# Shaping a nanobody against the flagellar protein FliJ

The nanobody in this example covers a mostly helical surface of FliJ from Ruegeria. Leucines from near both ends of the target chain form a hydrophobic patch, bordered by positively charged lysine and arginine side chains.

Target sequence: MRFTGLADLKRLSDAAFQKEQQTLRPYIEAEAEILQKLSRLDAQLQQTRQNSGQADGYQVTGTDVLWRGWEEATRRKLNTDLARVRAQKLTKMQALRKAFGRKQALGQLLEEQQKARRDMLMKKRSRQ

Starting nanobody: EVQLVESGGGLVQAGGSLRLSCVASGITISDESMAWYRQPPGNERDWVATIVDENLVYADSVKGRFTVSRDNAKNTLYLQMNSLEPEDTATYYCWDLDDKIWGQGTLVTVSS

Co-folded model of the target and the binder:
């Protein structure tokens, strides 16, 4: 592939930015999914508290103990997964920010050079 | 703290060559988009060249005469200037596009 100028470099930087956006998206979605599951666990825990506080003669059974063990283990795993996904997301966000900065800097440079060329041509035509 | 320090400027006869260096600290130069600019006496800064990753772009006025390279082990950006002309007389600056940091500049004077 032959690069012949600043416009080509700008076009490459636009494509690189779009690629970094696409790379980041799965981590945003994974984070949201884990947070949603944690929210569902919080809602289930609140419902269990309301049930045990309102029912006459409510007794803790072997099923209740197993559910609390499952909830604690599931929450622990979700928090571990969330931390991992957030670390990966942070790395991808850093790459995205760098790609954006390059895209913007090259865009400004290209615009400045195009304006300088237009101004030179307008001076040569002289009369307007 | 990020710093860029240019060196290698001086007085040279027309047709001669010089190599400018830009030593970076506080950043890894291979990770950055870098540029060379020059400011002729009494004039505005002019763009000379840009390097992004391994892609090089030069201004038309220097194409074929100037070459940009990097030495990652020394964290240094170079500008090799050949076939110098009096109109190349300027203070030369390296610029980090990503961090928007200028060096202090190095003066190149080309005499007839």
């Amino acid at each position: 592939m032959r690069f012949t100028g600043l416009a080509d470099l700008k076009r490459l930087s636009d494509a690189a930015f779009q690629k970094e956006q696409q790379t980041l998206r799965p981590y945003i979605e994974a984070e949201a999914e884990i947070l949603q599951k944690l929210s569902r666990l919080d809602a289930q825990l609140q419902q269990t508290r309301q049930n045990s506080g309102q029912a006459d003669g409510y007794q803790v059974t072997g099923t209740d103990v197993l559910w609390r063990g499952w909830e604690e283990a599931t929450r622990r795993k979700l928090n571990t997964d969330l931390a991992r996904v957030r670390a990966q997301k942070l790395t991808k966000m850093q790459a995205l920010r760098k790609a954006f900065g390059r895209k913007q800097a090259l865009g400004q440079l290209l615009e400045e050079q195009q304006k300088a060329r237009r101004d030179m041509l307008m001076k040569k035509r002289s009369r307007q | 703290e990020v710093q860029l320090v240019e060196s290698g400027g001086g007085l040279v006869q027309a047709g001669g060559s010089l190599r400018l260096s830009c030593v970076a600290s506080g950043i890894t130069i291979s990770d950055e988009s870098m540029a060379w600019y020059r400011q002729p006496p009494g004039n505005e800064r002019d763009w000379v060249a840009t390097i992004v990753d391994e892609n090089l772009v030069y201004a038309d006025s220097v194409k074929g005469r100037f070459t940009v390279s990097r030495d990652n082990a020394k964290n240094t950006l170079y500008l090799q200037m050949n076939s110098l002309e009096p109109e190349d007389t300027a203070t030369y600056y390296c610029w980090d596009l990503d961090d928007k940091i200028w060096g202090q500049g190095t003066l190149v004077t080309v005499s007839s």

All structures and binding effects here are computed, and would need experiments to confirm them. Residues are numbered sequentially along each chain, not by an antibody scheme.

At the start, the binder's CDR2 residues V52, N55 and V57 gather around target L9, while its W47 and L97 cover target L109 and L106, respectively. At the charged border, binder E32 pairs with target K98, and binder S33, D53 and D98 engage target R102. Each step is compared with the parent sequence, meaning the best design so far.

## Step 1: V52F

For the V52F variant, the predicted strength of binding shrinks sharply. Valine rests against target L9 and L106, whereas the variant cannot be placed reliably. A rigid aromatic ring may be too bulky for this space.

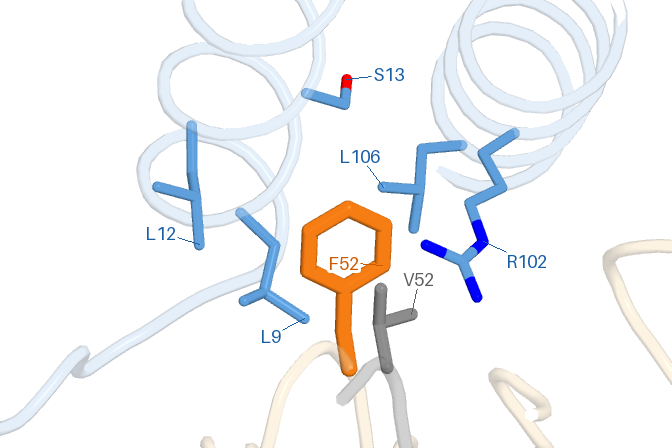
V52F, with the old side chain in gray, the new one in orange and target L9, L12, S13, R102 and L106 in blue. Only one of the repeated predictions is pictured each time, with dashes for its possible hydrogen bonds; some don't hold up in repeat predictions, and the text doesn't count them.

## Step 2: V52M

V52M is predicted to render the binder neither more nor less potent. Methionine keeps the contact with target L9 and trades L106 for L12 and R102. Its flexible chain probably fits where a ring does not, but the parent sequence keeps valine.

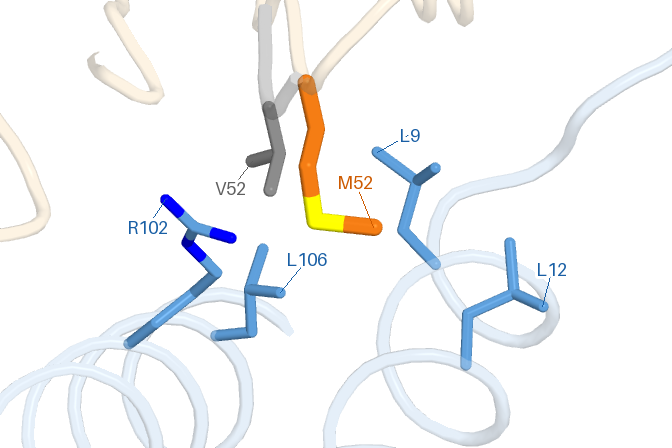
V52M beside target L9, L12, R102 and L106.

## Step 3: D53F

Variant D53F is modelled as affinity-preserving. The salt bridge to target R102 gives way to packing against L12, S13, A16 and R102, and binder D60 gains a salt bridge to target R117. Gains and losses seem to cancel, and the change is not kept.

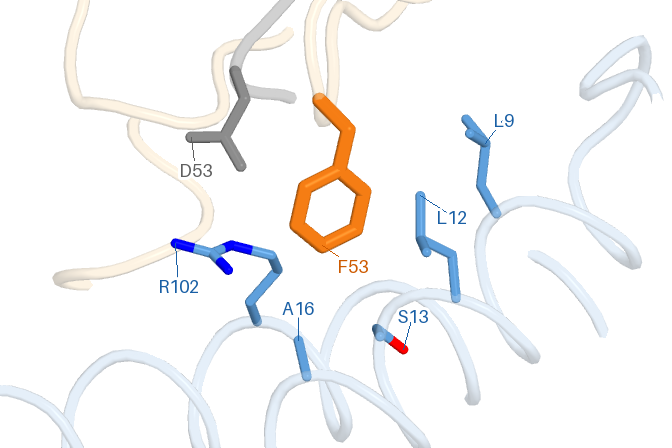
D53F beside target L12, S13, A16 and R102.

## Step 4: D31Q, N55F and V57L

With D31Q, N55F and V57L, the binder is predicted to bind much less tightly. In the parent sequence, D31 makes a backbone hydrogen bond to target K98, while N55 and V57 cover the target's N-terminal stretch. The variant has no dependable docking geometry, so the cause is unresolved.

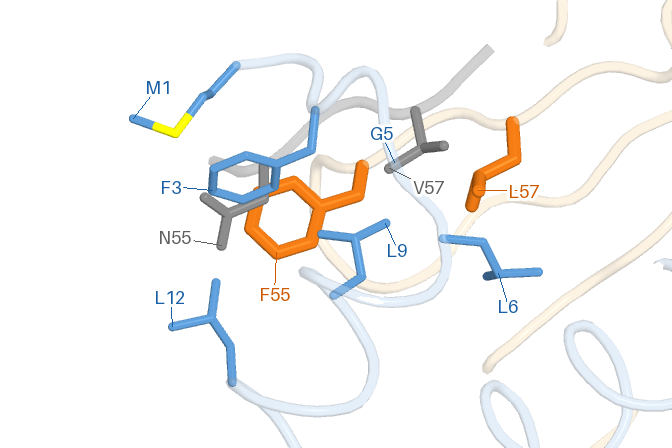
V57L and N55F near target F3, G5, L6 and L9.

## Step 5: E32D, V52L and D53E

For the variant with E32D, V52L and D53E, the computed strength of binding shrinks. Binder D32 still pairs with target K98, and L52 touches target L9 and R102, but E53 loses the salt bridge to R102. That loss may contribute, although no change is isolated. Even conservative replacements alter reach and shape.

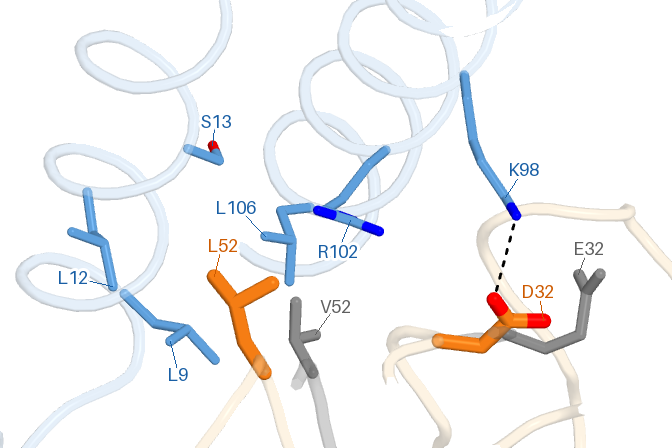
V52L and E32D with target L9, K98, R102 and L106.

## Step 6: S33Y

S33Y leaves the binder's predicted potency about the same. Serine's hydrogen bond to target R102 disappears, and tyrosine lies against R102 and L106. The added packing plausibly repays the lost bond, and the parent sequence stands.

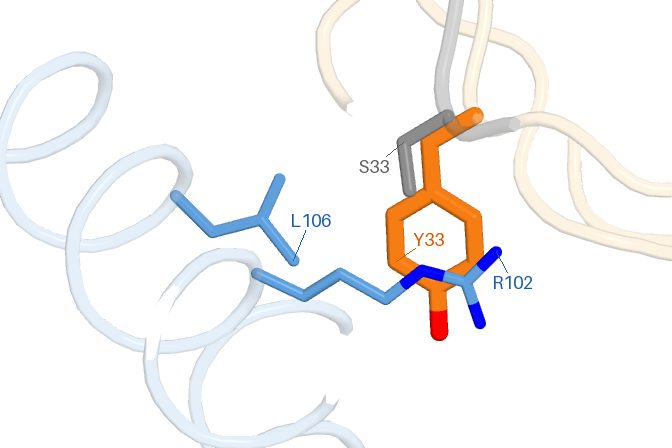
S33Y beside target R102 and L106.

## Step 7: D31R, T50L and N55D

The combination of D31R, T50L and N55D is modelled as affinity-lowering. Binder T50 originally only grazes the leucine patch, and the variant's placement is uncertain. Arginine near target K98 could be repelled, and aspartate near target F3 and L9 could be costly to bury.

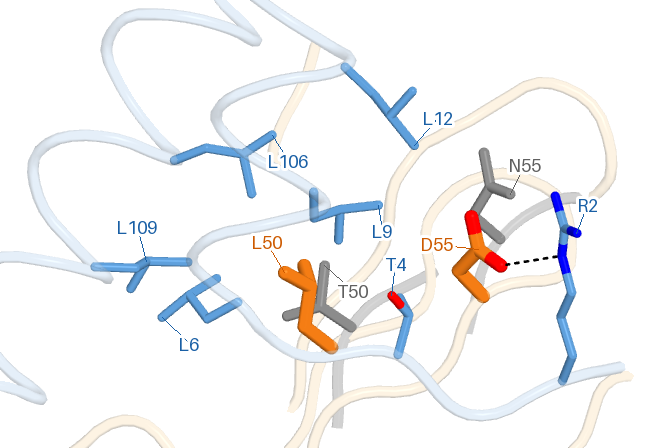
N55D and T50L among target L6, L9, L12, L106 and L109.

## Step 8: S33D, V52F and L97F

With S33D, V52F and L97F, the binder is expected to bind less tightly. The original residues touch target L9, R102, A105 and L106, but their replacements cannot be located with confidence. V52F is a suspect, given its effect alone.

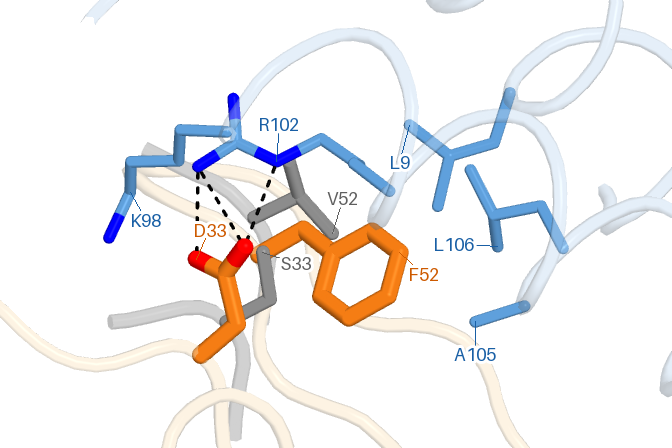
V52F and S33D near target L9, R102, A105 and L106.

## Step 9: S33D, V52L and D53E

For the variant with S33D, V52L and D53E, predicted binding weakens greatly. The changes replace binder S33 and D53, both polar partners of target R102, and no reliable complex emerges. Extra negative charge near an arginine is apparently not enough.

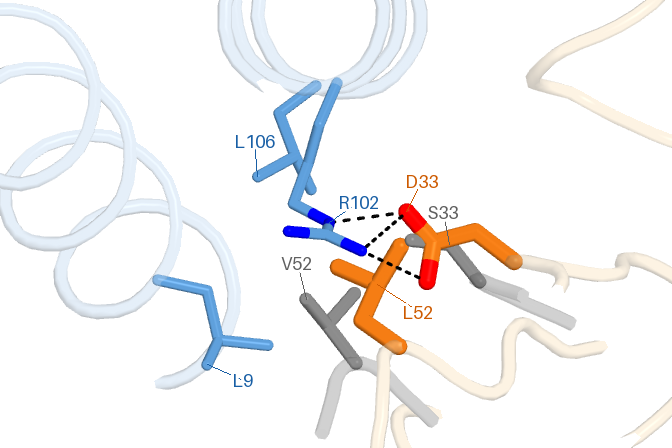
V52L and S33D with target L9, R102 and L106.

## Step 10: E32H

E32H renders the binder less potent in the prediction. Glutamate forms a salt bridge with target K98, whereas the largely neutral histidine only brushes K98 and R102. This single change suggests that the charge pair matters.

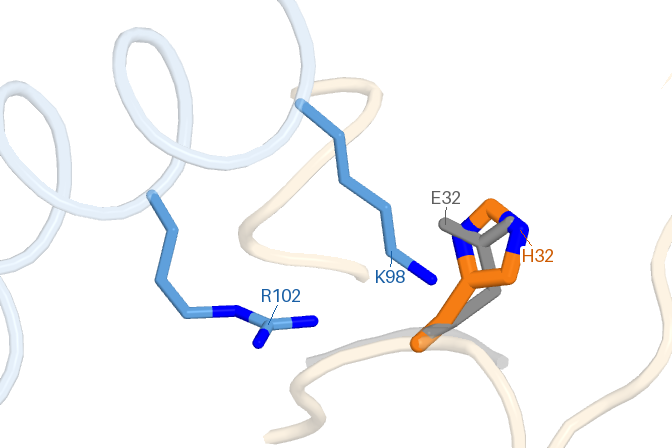
E32H beside target K98 and R102.

## Step 11: N55V, L97M and K100I

The variant with N55V, L97M and K100I is computed to be strongly affinity-lowering. In the parent sequence, N55 meets target F3 and L9, L97 covers target A105 and L106, and K100 skims A105. Without a trustworthy model of the new complex, the contacts cannot explain the loss.

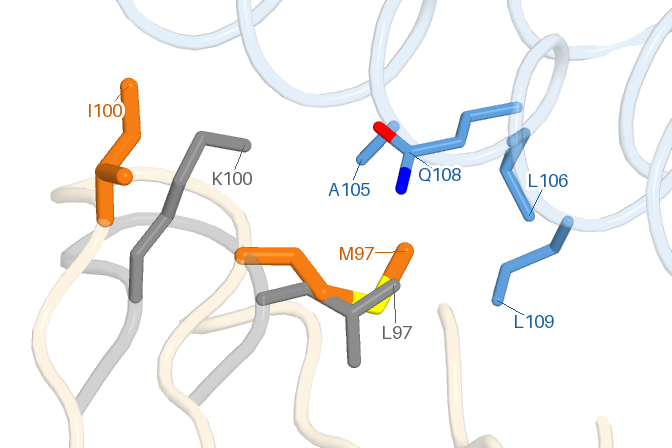
L97M and K100I near target A105, L106, Q108 and L109.

## Step 12: S33I

With S33I, the modelled binder appears to bind less tightly. Isoleucine touches target R102 and L106, as tyrosine does, but here binder E32 also loses its salt bridge to target K98. Branching close to the backbone may disturb CDR1.

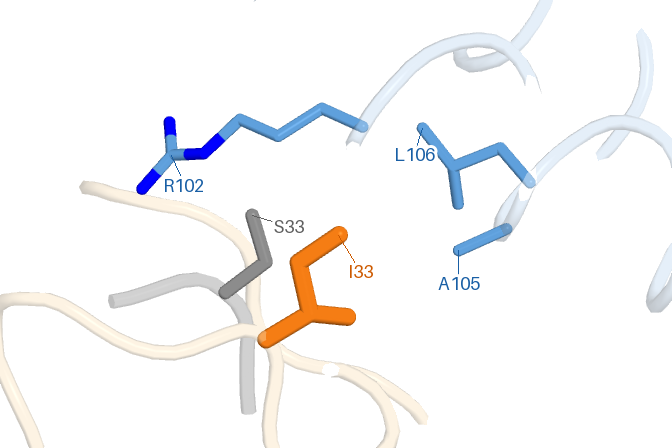
S33I beside target R102, A105 and L106.

## Step 13: S33A

For the S33A variant, the predicted strength of binding grows. Alanine stays against target R102 without the hydrogen bond, and binder T50 now settles onto target L9. Removing the hydroxyl may let the surfaces fit more closely, though the tolerance of tyrosine shows that size is not the whole explanation. S33A enters the parent sequence.

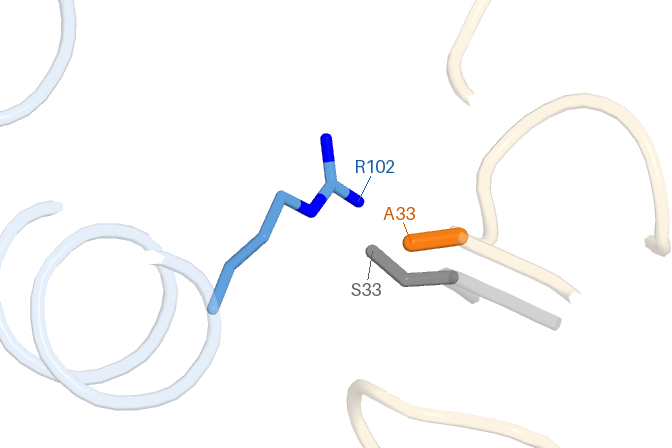
S33A beside target R102.

## Step 14: L97K

L97K is predicted to render the binder far less potent. Leucine covers the nonpolar target residues A105 and L106, and the lysine variant finds no convincing placement. A positive charge is probably hard to bury here, especially near target R102.

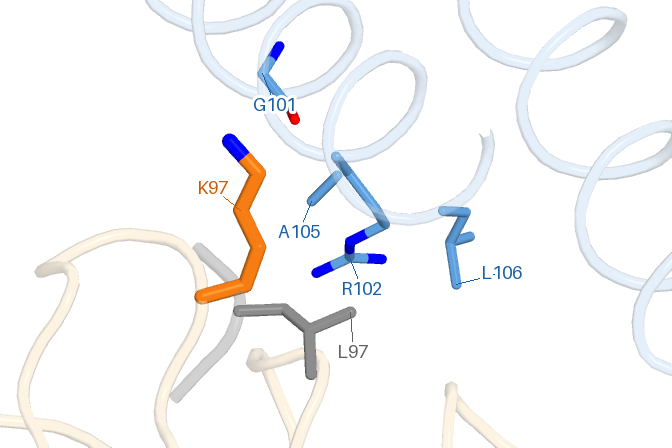
L97K laid onto the parent sequence's pose, with target G101, R102, A105 and L106.

## Step 15: L97W

Variant L97W is modelled as affinity-preserving. Tryptophan retains target A105 and L106 and reaches L109, but binder T50 and V52 lose touch with target L9. A gain on one side seems to cost packing on the other, and leucine stays.

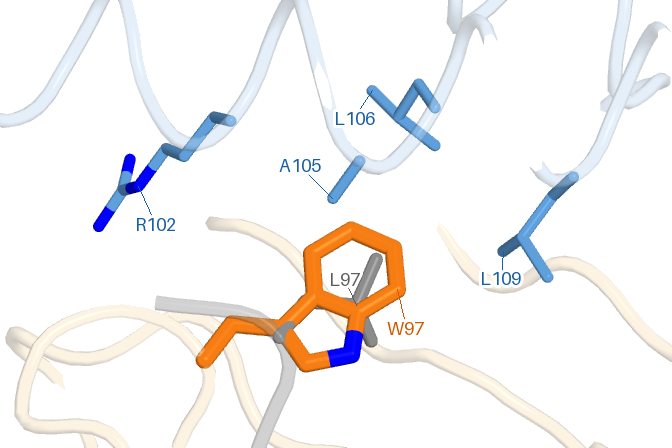
L97W beside target A105, L106 and L109.

## Step 16: V52M, N55Y and Y58L

With V52M, N55Y and Y58L, the binder is predicted to bind more tightly. Methionine touches target L9 and R102, as valine does in the current parent sequence. Binder N55 meets only target L9, whereas Y55 spreads across R2, T4, L9 and L12. Binder L58 reaches target F3, where tyrosine has no lasting contact.

Nearby, binder I51 meets target M1, and binder E54 forms a backbone-to-backbone hydrogen bond with target R2. A broader hold on the target's N-terminus probably explains the gain, but no single change can take the credit. All three enter the parent sequence.

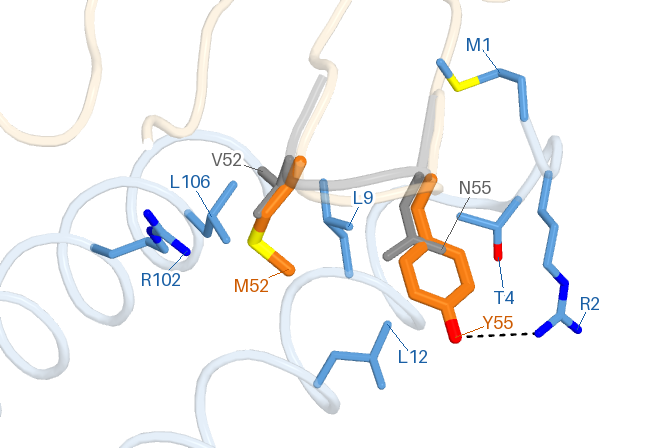
N55Y and V52M with target R2, T4, L9, L12 and R102.

## Step 17: T28D, A33D and Y55N

For the variant with T28D, A33D and Y55N, the computed strength of binding falls steeply. Binder T28 has no stable target contact, but A33 adjoins target R102 and Y55 covers the target's N-terminal region. The new arrangement is uncertain, and either losing the ring or adding charge could be responsible.

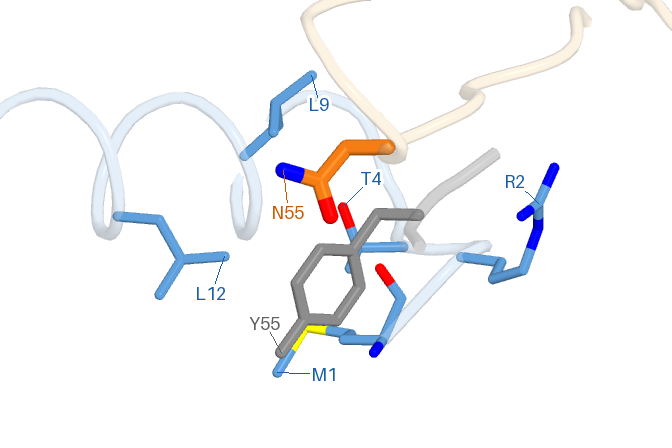
Y55N near target R2, T4, L9 and L12.

## Step 18: I51Y, L58F and D98R

Together, I51Y, L58F and D98R are expected to render the binder much less potent. No well-defined complex results. D98R turns a salt-bridge partner of target R102 into a like charge, making repulsion plausible, while the larger rings could also crowd target M1 and F3.

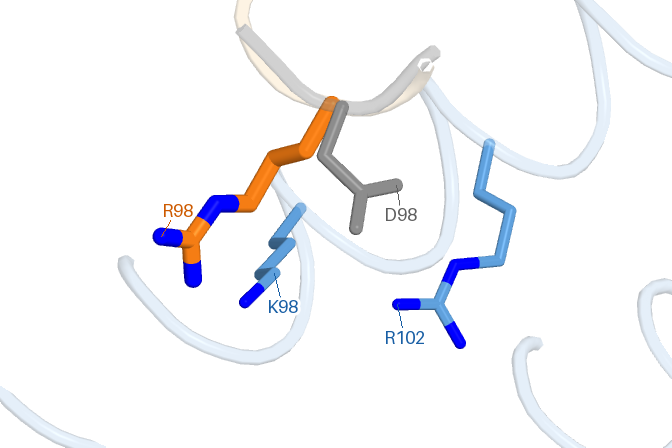
D98R laid onto the parent sequence's pose, with target K98 and R102.

## Step 19: V57L

Variant V57L is predicted to be affinity-lowering. Both side chains touch target T4, G5, L6 and L9, so the local contacts do not explain the result. Elsewhere, salt bridges form, but binder A33, T50 and E54 lose their packing against target R102, L9 and R2, respectively. The longer side chain may shift the whole fit, and valine stays.

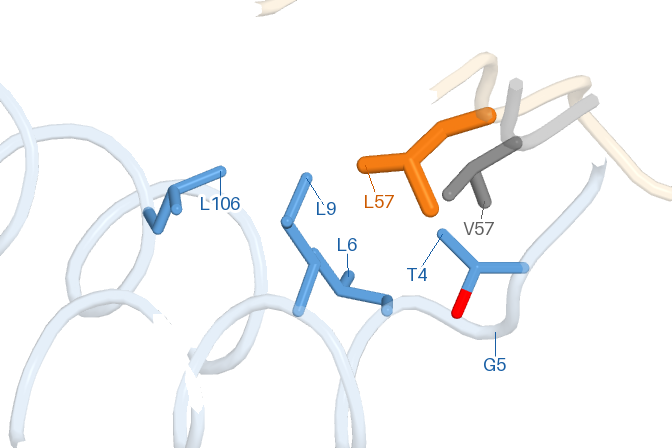
V57L beside target T4, G5, L6 and L9.

## The design with S33A, V52M, N55Y and Y58L

The best design is the one from step 16, which also carries S33A from step 13. Its predicted binding is far better than that of the starting nanobody, and its interface is modelled with moderate confidence.

Final sequence: EVQLVESGGGLVQAGGSLRLSCVASGITISDEAMAWYRQPPGNERDWVATIMDEYLVLADSVKGRFTVSRDNAKNTLYLQMNSLEPEDTATYYCWDLDDKIWGQGTLVTVSS

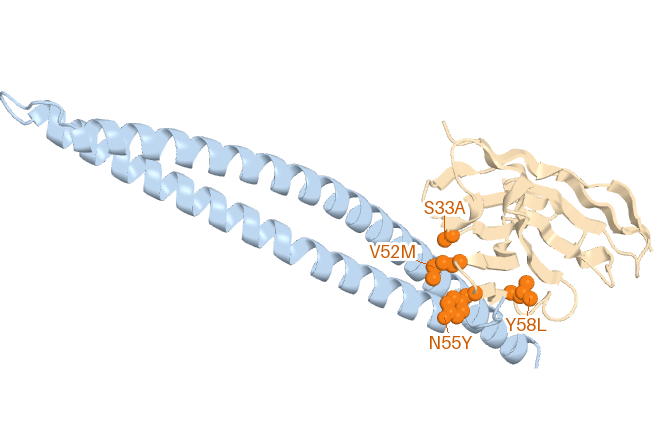
The whole complex, with the target in pale blue, the binder in pale orange and the side chains of S33A, V52M, N55Y and Y58L as orange spheres.

## What this target wants from a binder

The predictions favor a CDR2 that lies along the target's N-terminus, with binder E54 and L56 making backbone hydrogen bonds to it. The favored side chains are, as a set, flexible methionine at binder position 52, aromatic tyrosine at 55 and leucine at 58, alongside compact valine at 57. Binder W47 and a hydrophobic residue at 97, either leucine or tryptophan, cover more of the leucine patch.

At the charged border, the predictions favor acidic residues at binder positions 32 and 98, facing target K98 and R102, with alanine at 33. The salt bridge from binder position 53 appears exchangeable for packing.

The single changes to avoid are V52F and L97K above all, followed by E32H, S33I and V57L. Aspartate at 33 and arginine at 98 also fare poorly, though they appear only alongside other changes.